Designing a nanobody against an Erysipelotrichales diguanylate cyclase

The target is a diguanylate cyclase from Erysipelotrichales, possibly a single domain of it, with this sequence: MCLITLQDHSKFESDKEKNKQYMEKVMHKIQASLCNGLRIGDIVSRFSVNQFVVLLPTCNYENAVLAIDRVLRKVRYSLNSTNFTIEISMEEVTPKE

The site spans a helical face (including Tyr61, Glu62, Val65, Leu66, Asp69, Arg73 and Arg76), a strand (Thr85 and Glu87 to Met90) and the loop residues His9, Thr82 and Asn83.

The binder is a nanobody, numbered sequentially along its chain, and it starts as: QVQLVESVGGLVQPGDSLRLSCAASGPTFSRLSMAWFRQVPGKEREFVSHILRGGSAIYADSVEGRFTISRDSAKRTVYLQMNTLAPEDTAAYYCAAIRGSHYITSPRSPRLSWGQGTLVTVSS

In silico complex, binder last:
């Protein structure tokens, strides 16, 4: 299970309104890319204002990262001139942690 | 806290190869993902390559096919083999470590621990 986080690295809260609107636009682009690029049977769920959870039942974590990175490459490129980045992490079930 | 020490870089000619290494100290090398970034003066550090804990590698488009990242858990070391070097590869190269299972291409992330960097110069 992978967590996809859209991270805003802006240092000033004064951009808050425009950042929120732009972030939502990017989140919609991410969702569209995931839905179009992943297989039937893969699960994409909006987890928060800036996060998706993705389950690829046939992939281990590392293969899931490779697949998601490939699917999101164009969106990642569109962010190169912005303060936003896309991070991918694993949601692990950790005993006693 | 992980500490990272990069190998000495070098001055090479276009078409040459160079191998960088980065030794990691600290308790949990096996729990780290490792990455290389580079910085041209006046620009932000840019992603070069990432190797996940299980050994899967991801590359920036500009270096894919020419650079190879690898890791050796016994030596607690990550390597960057740089082949077919060109003048545009001239930069300070930084080793980075990420605890946990994060894949990060942003130099701004607080999850990154950095080495001191090493200069690679490819003269025309």
């Amino acid at each position: 299970m992978c967590l996809i986080t859209l991270q805003d690295h802006s240092k000033f809260e004064s951009d808050k309104e425009k950042n929120k609107q732009y972030m939502e636009k990017v989140m919609h682009k991410i969702q569209a890319s995931l839905c179009n690029g992943l297989r039937i049977g893969d699960i994409v769920s909006r987890f928060s204002v800036n996060q998706f959870v993705v389950l690829l039942p046939t992939c281990n974590y590392e293969n899931a990262v490779l697949a998601i990175d490939r699917v999101l490459r164009k969106v990642r490129y569109s962010l190169n001139s912005t303060n936003f980045t896309i991070e991918i992490s694993m949601e692990e079930v950790t005993p006693k942690e | 806290q992980v500490q990272l020490v990069e190998s000495v870089g070098g001055l090479v000619q276009p078409g040459d190869s160079l191998r960088l290494s980065c030794a990691a100290s600290g308790p949990t090398f096996s729990r780290l993902s490792m990455a290389w970034f580079r910085q041209v003066p006046g620009k932000e550090r840019e992603f070069v390559s990432h190797i996940l804990r299980g050994g899967s590698a991801i590359y920036a488009d500009s270096v894919e096919g020419r650079f190879t990242i690898s890791r050796d858990s016994a030596k607690r070391t990550v390597y960057l083999q740089m082949n077919t070097l060109a003048p545009e590869d001239t930069a300070a190269y930084y080793c980075a470590a990420i605890r946990g299972s994060h894949y990060i291409t942003s130099p701004r992330s607080p999850r990154l621990s950095w080495g001191q960097g090493t200069l690679v110069t490819v003269s025309s």

Its CDR2 meets the helical face, while CDR3 follows the strand and also reaches the helix and loops. All structures and outcomes here are computed predictions, not laboratory measurements.

1. The binder's Tyr103, in CDR3, rests against target Val65, Asp69 and Ile88, hydrogen-bonds to Asp69 and pairs backbones with Ile88. How does Y103M fare? It scores far below the starting design, which remains the running best. No reliable binding arrangement emerges, plausibly because methionine offers neither the flat ring nor the hydroxyl.

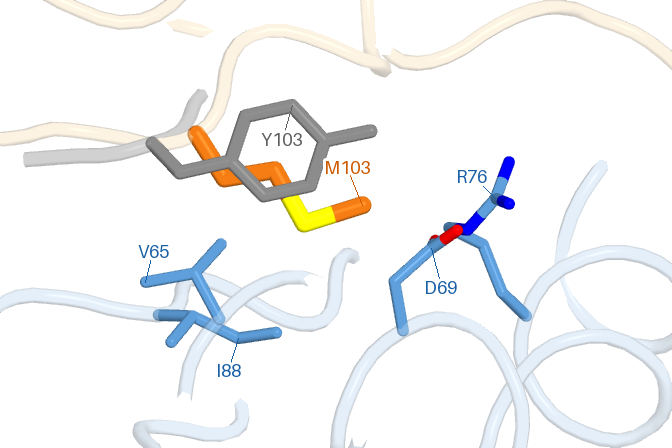
Y103M is shown with the old side chain in gray, the new one in orange and target Val65, Asp69, Arg76 and Ile88 in blue. These views use one predicted model apiece and draw its polar contacts as dashes; the discussion ignores those that don't recur across predictions.

2. Leu52 in CDR2 lies against target Glu62 and Val65. What does L52F do? The mutant ranks higher and becomes the running best. Phenylalanine touches the same residues, while binder Ile58 gains contact with target Asp69 and framework Glu64 forms a salt bridge with target Arg73. The larger ring may seat the nanobody more fully along the helix.

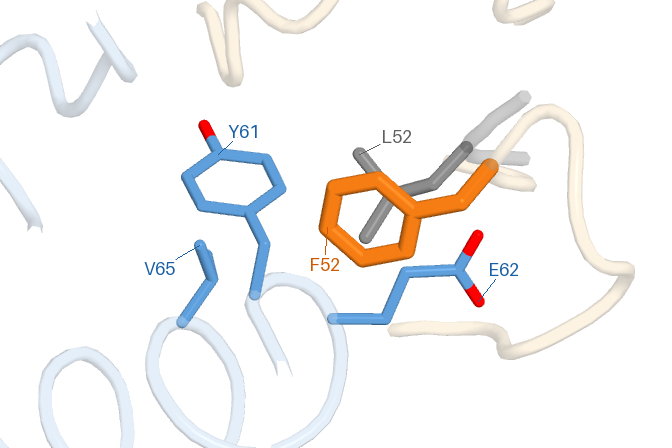
L52F is shown beside target Tyr61, Glu62 and Val65.

3. Arg108 in CDR3 contacts target His9 and hydrogen-bonds to target Asn83. Where does R108N rank? It ranks lower than the running best and is dropped. Asparagine only grazes His9, probably being too short to reach Asn83, and binder Ser56 loses a backbone hydrogen bond to target Glu62.

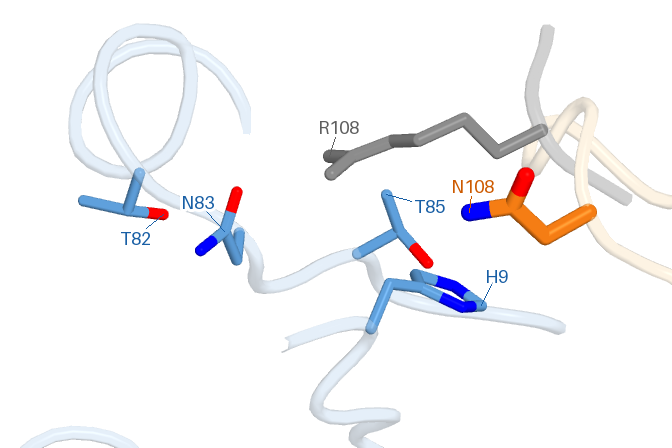
R108N appears with target His9, Thr82, Asn83 and Thr85.

4. Ser106 in CDR3 hydrogen-bonds to target His9 and sits against target Thr85. What follows from S106D? It underperforms in silico and is not kept. The complex cannot be modelled with confidence, but a larger, charged side chain may fit poorly here.

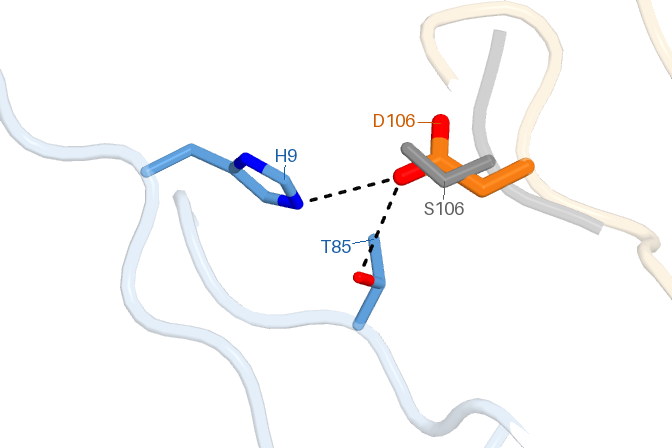
S106D is drawn near target His9 and Thr85.

5. Y103I puts a branched hydrocarbon in place of the CDR3 tyrosine that contacts target Val65, Asp69 and Ile88. How does it compare? It ranks far lower, leaving the running best unchanged. Its position on the target is uncertain. Isoleucine has no side-chain hydrogen bond to offer Asp69, and hydrophobicity alone seems insufficient.

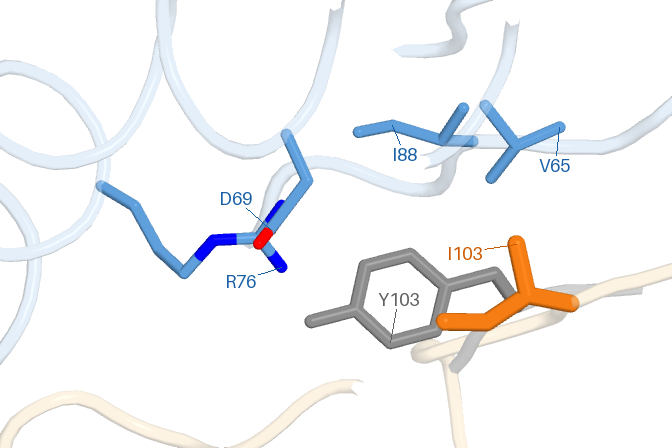
Y103I is shown among target Val65, Asp69, Arg76 and Ile88.

6. Ile104 in CDR3 leans on target Glu87. What happens when I104K brings a positive charge near that acid? The mutant scores far below the running best and is discarded. No dependable complex is predicted. Although lysine could in principle form a salt bridge, the beta-branched isoleucine may be better at holding CDR3 extended along the target strand.

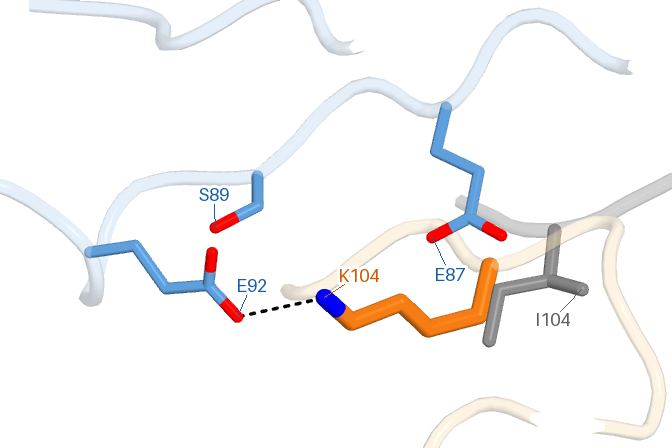
I104K appears beside target Glu87, Ser89 and Glu92.

7. What does Y103L do in place of the binder tyrosine that lies on target Val65 and Ile88 and bonds to Asp69? It underperforms by a wide margin in silico and is dropped. No trustworthy pose results. Leucine, like methionine and isoleucine, lacks both ring and hydroxyl, so these mutants cannot tell which feature matters more.

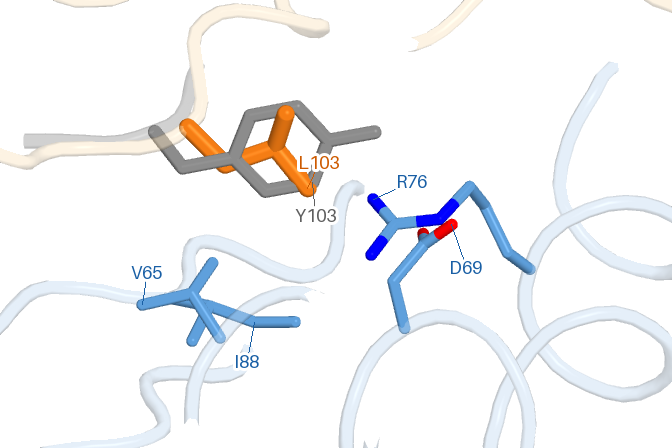
Y103L is drawn with target Val65, Asp69, Arg76 and Ile88.

8. Phe52 in CDR2 covers target Glu62 and Val65. How does F52P score? It falls far below the running best, so phenylalanine stays. The mutant has no clear placement on the target. Proline offers less packing surface than leucine or phenylalanine, and it may also distort the backbone here.

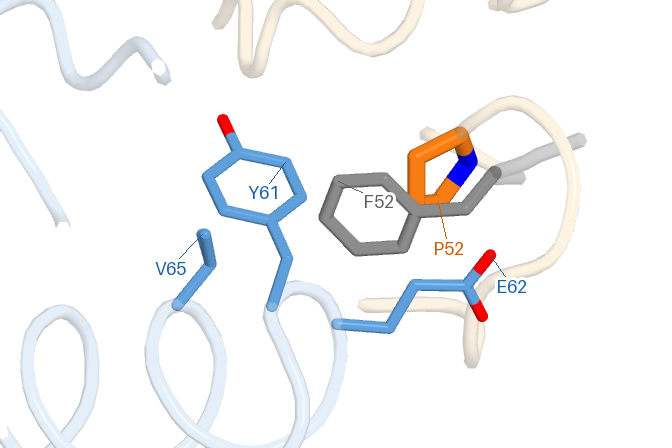
F52P is laid onto the earlier design's pose, with target Tyr61, Glu62 and Val65.

9. Tyr59 in CDR2 only brushes target Arg73. Does Y59K make a difference? It does: the mutant ranks lower and is set aside. Lysine finds no lasting target contact, and the salt bridge from binder Glu64 to Arg73 disappears. The added positive charge may repel the arginine or compete for the glutamate.

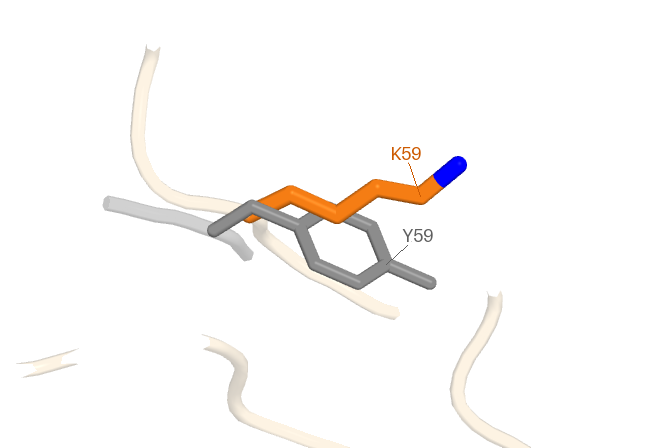
Y59K is shown with no target residue close enough to be drawn.

10. His102 in CDR3 lies over target Glu87 and Ser89. What is the effect of H102N? It scores below the running best and is not carried forward. Asparagine keeps only Ser89, while binder Ser101 and Ile104 lose their packing against target Met90 and Glu87, respectively. The histidine ring may help hold this whole stretch against the strand.

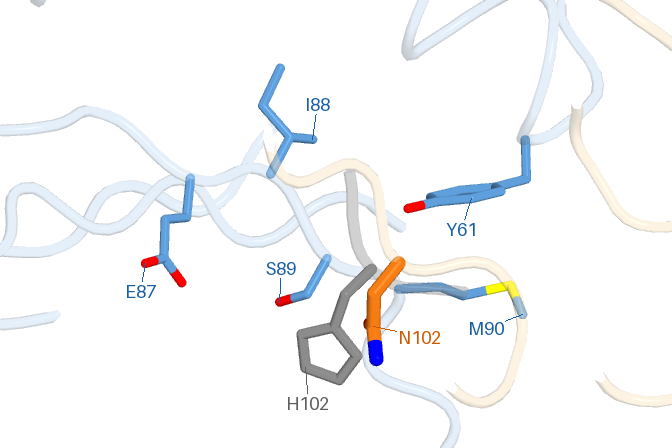
H102N appears with target Tyr61, Glu87, Ile88, Ser89 and Met90.

11. Ser101 in CDR3 touches target Tyr61 and Met90 and hydrogen-bonds to both. Where does S101D land? It ranks lower and is dropped. Aspartate retains the Tyr61 contacts but loses Met90. Binder Ile104 also leaves target Glu87, and binder Ser106 loses its bond to target His9. A carboxylate cannot donate a hydrogen bond as a hydroxyl can, and its charge may suit this acidic strand poorly.

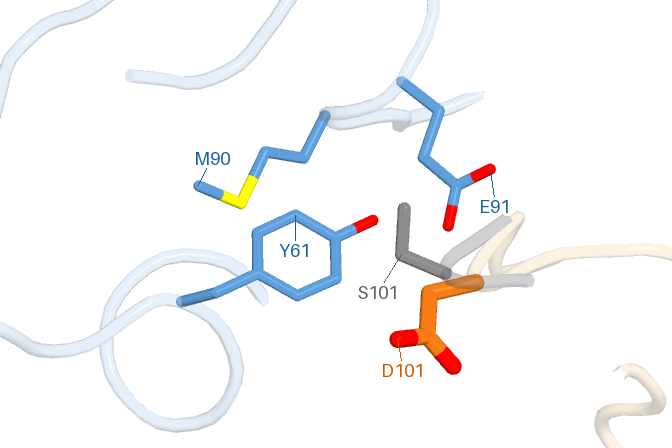
S101D is drawn beside target Tyr61, Met90 and Glu91.

12. S106Y enlarges the CDR3 serine that bonds to target His9 and touches target Thr85. How does it perform? It scores far below the running best, and serine stays. No convincing complex forms in the model. With aspartate unfavorable and tyrosine more so, limited room is a reasonable inference.

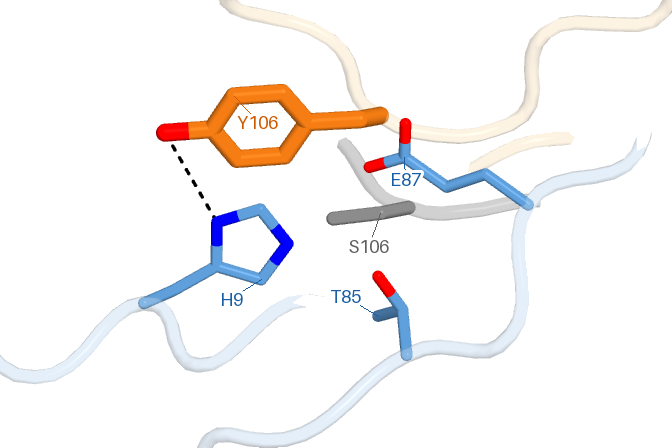
S106Y is shown near target His9, Thr85 and Glu87.

13. S101T adds a methyl group to the binder serine that contacts target Tyr61 and Met90. What is the result? The mutant outperforms the running best in silico and replaces it, carrying L52F+S101T. Threonine pairs backbones with Met90 and touches target Glu92, though the Tyr61 contacts and the bond from binder Ser106 to target His9 drop out. Unlike aspartate, it is neutral and keeps a hydroxyl, and its branching may favor strand pairing.

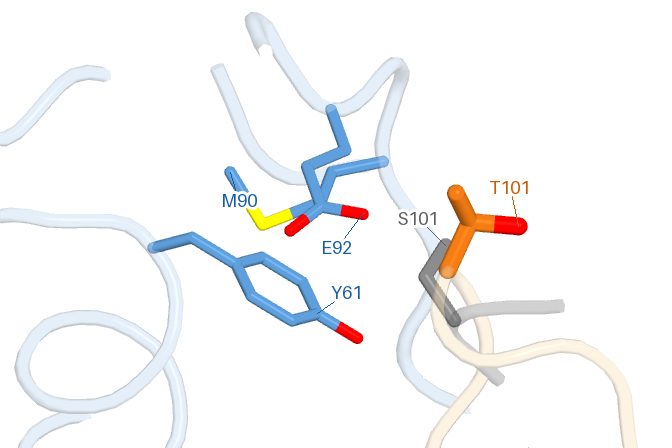
S101T appears with target Tyr61, Met90 and Glu92.

14. Binder His102 now rests on target Ser89. What comes of removing its side chain with H102G? The mutant ranks far lower and is discarded. Its binding geometry is unresolved. Glycine gives up even the packing that asparagine retains, and its flexibility may loosen CDR3.

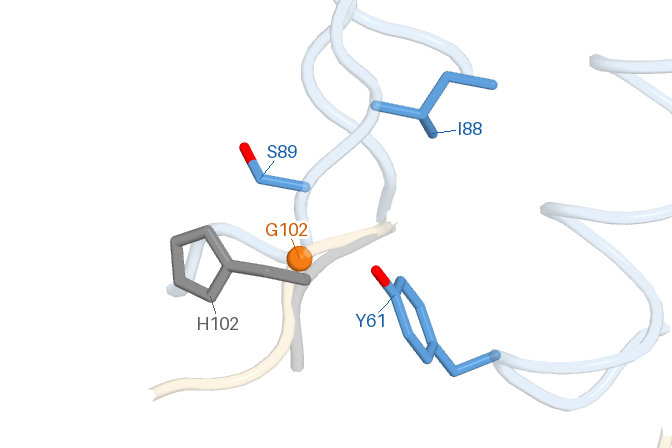
H102G is drawn with target Tyr61, Ile88 and Ser89.

15. Arg53 in CDR2 makes only glancing contact with target Glu62. How does R53P compare? It scores above the running best and is carried forward. Proline touches Glu62 just as lightly, but binder Phe52 and Ser56 now reach target Leu66. The benefit is probably indirect, with proline stiffening CDR2 in a shape that fits the helix.

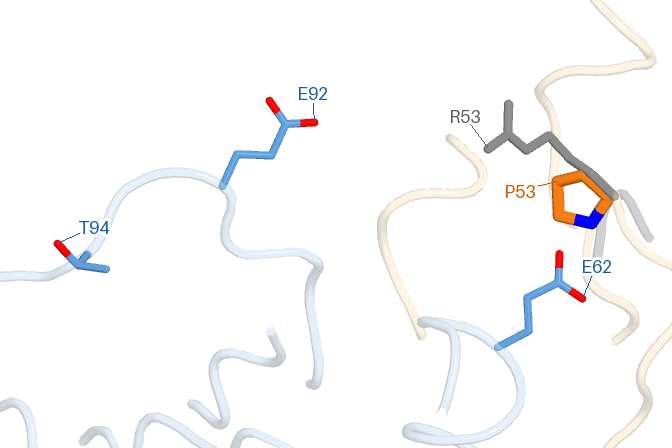
R53P is shown with target Glu62, Glu92 and Thr94.

16. Ile58 in CDR2 presses against target Leu66 and Asp69. What does I58G bring? It underperforms heavily in silico and is not kept. Glycine scarcely reaches Leu66, and the interface shifts. Binder Ser56 trades Leu66 for hydrogen bonds to target Glu62 and Asn63, and binder Tyr103 picks up Leu66. Along the strand, binder Thr101 loses its backbone pairing with target Met90, and binder His102 leaves target Ser89. Isoleucine's bulk appears to help keep both loops aligned.

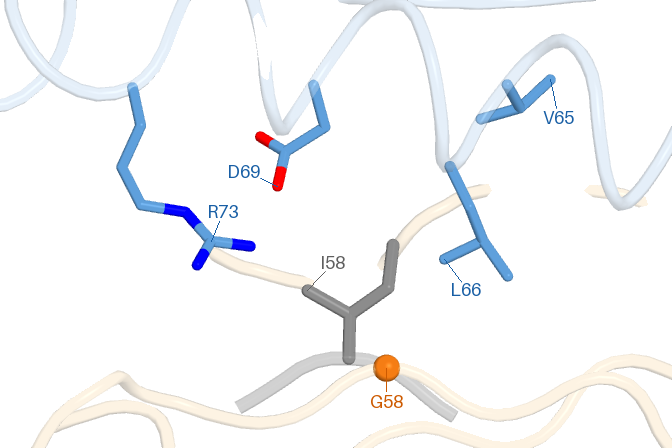
I58G appears beside target Val65, Leu66, Asp69 and Arg73.

The best design overall is L52F+R53P+S101T, which ranks far higher than the start and has a confidently predicted interface. Its sequence is: QVQLVESVGGLVQPGDSLRLSCAASGPTFSRLSMAWFRQVPGKEREFVSHIFPGGSAIYADSVEGRFTISRDSAKRTVYLQMNTLAPEDTAAYYCAAIRGTHYITSPRSPRLSWGQGTLVTVSS

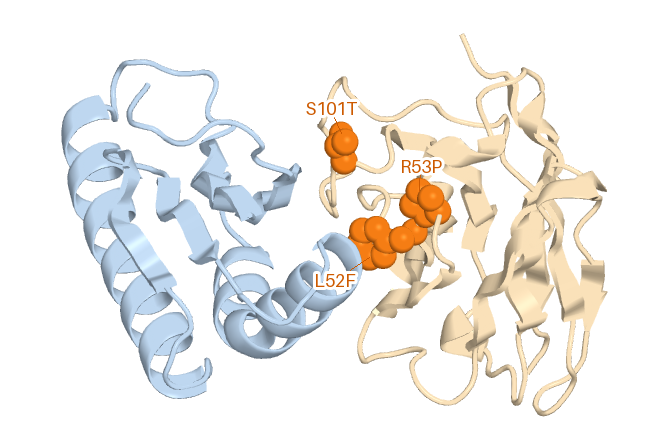
The whole final complex shows the target in pale blue, the binder in pale orange and the side chains that differ from the start as orange spheres.

On the target's helix, the predictions favor substantial hydrophobic side chains from CDR2: Phe52 over Glu62, Val65 and Leu66, and Ile58 over Leu66 and Asp69, with binder Pro53 apparently shaping the loop. The framework acids Asp61 and Glu64 pair with target Arg73, and binder position 59 does better with tyrosine than lysine.

Along the target's strand, they favor a CDR3 that pairs backbones through Thr101 and Tyr103, with the tyrosine also reaching target Val65 and Asp69. Around these anchors, the preferred binder residues are a ring-bearing histidine at 102, a branched isoleucine at 104, a small serine at 106 and a long arginine at 108.

The predictions disfavor aliphatic replacements for binder Tyr103, glycine at 58 or 102, proline at 52, lysine at 59 or 104, aspartate at 101 or 106, bulk at 106, and asparagine at 102 or 108.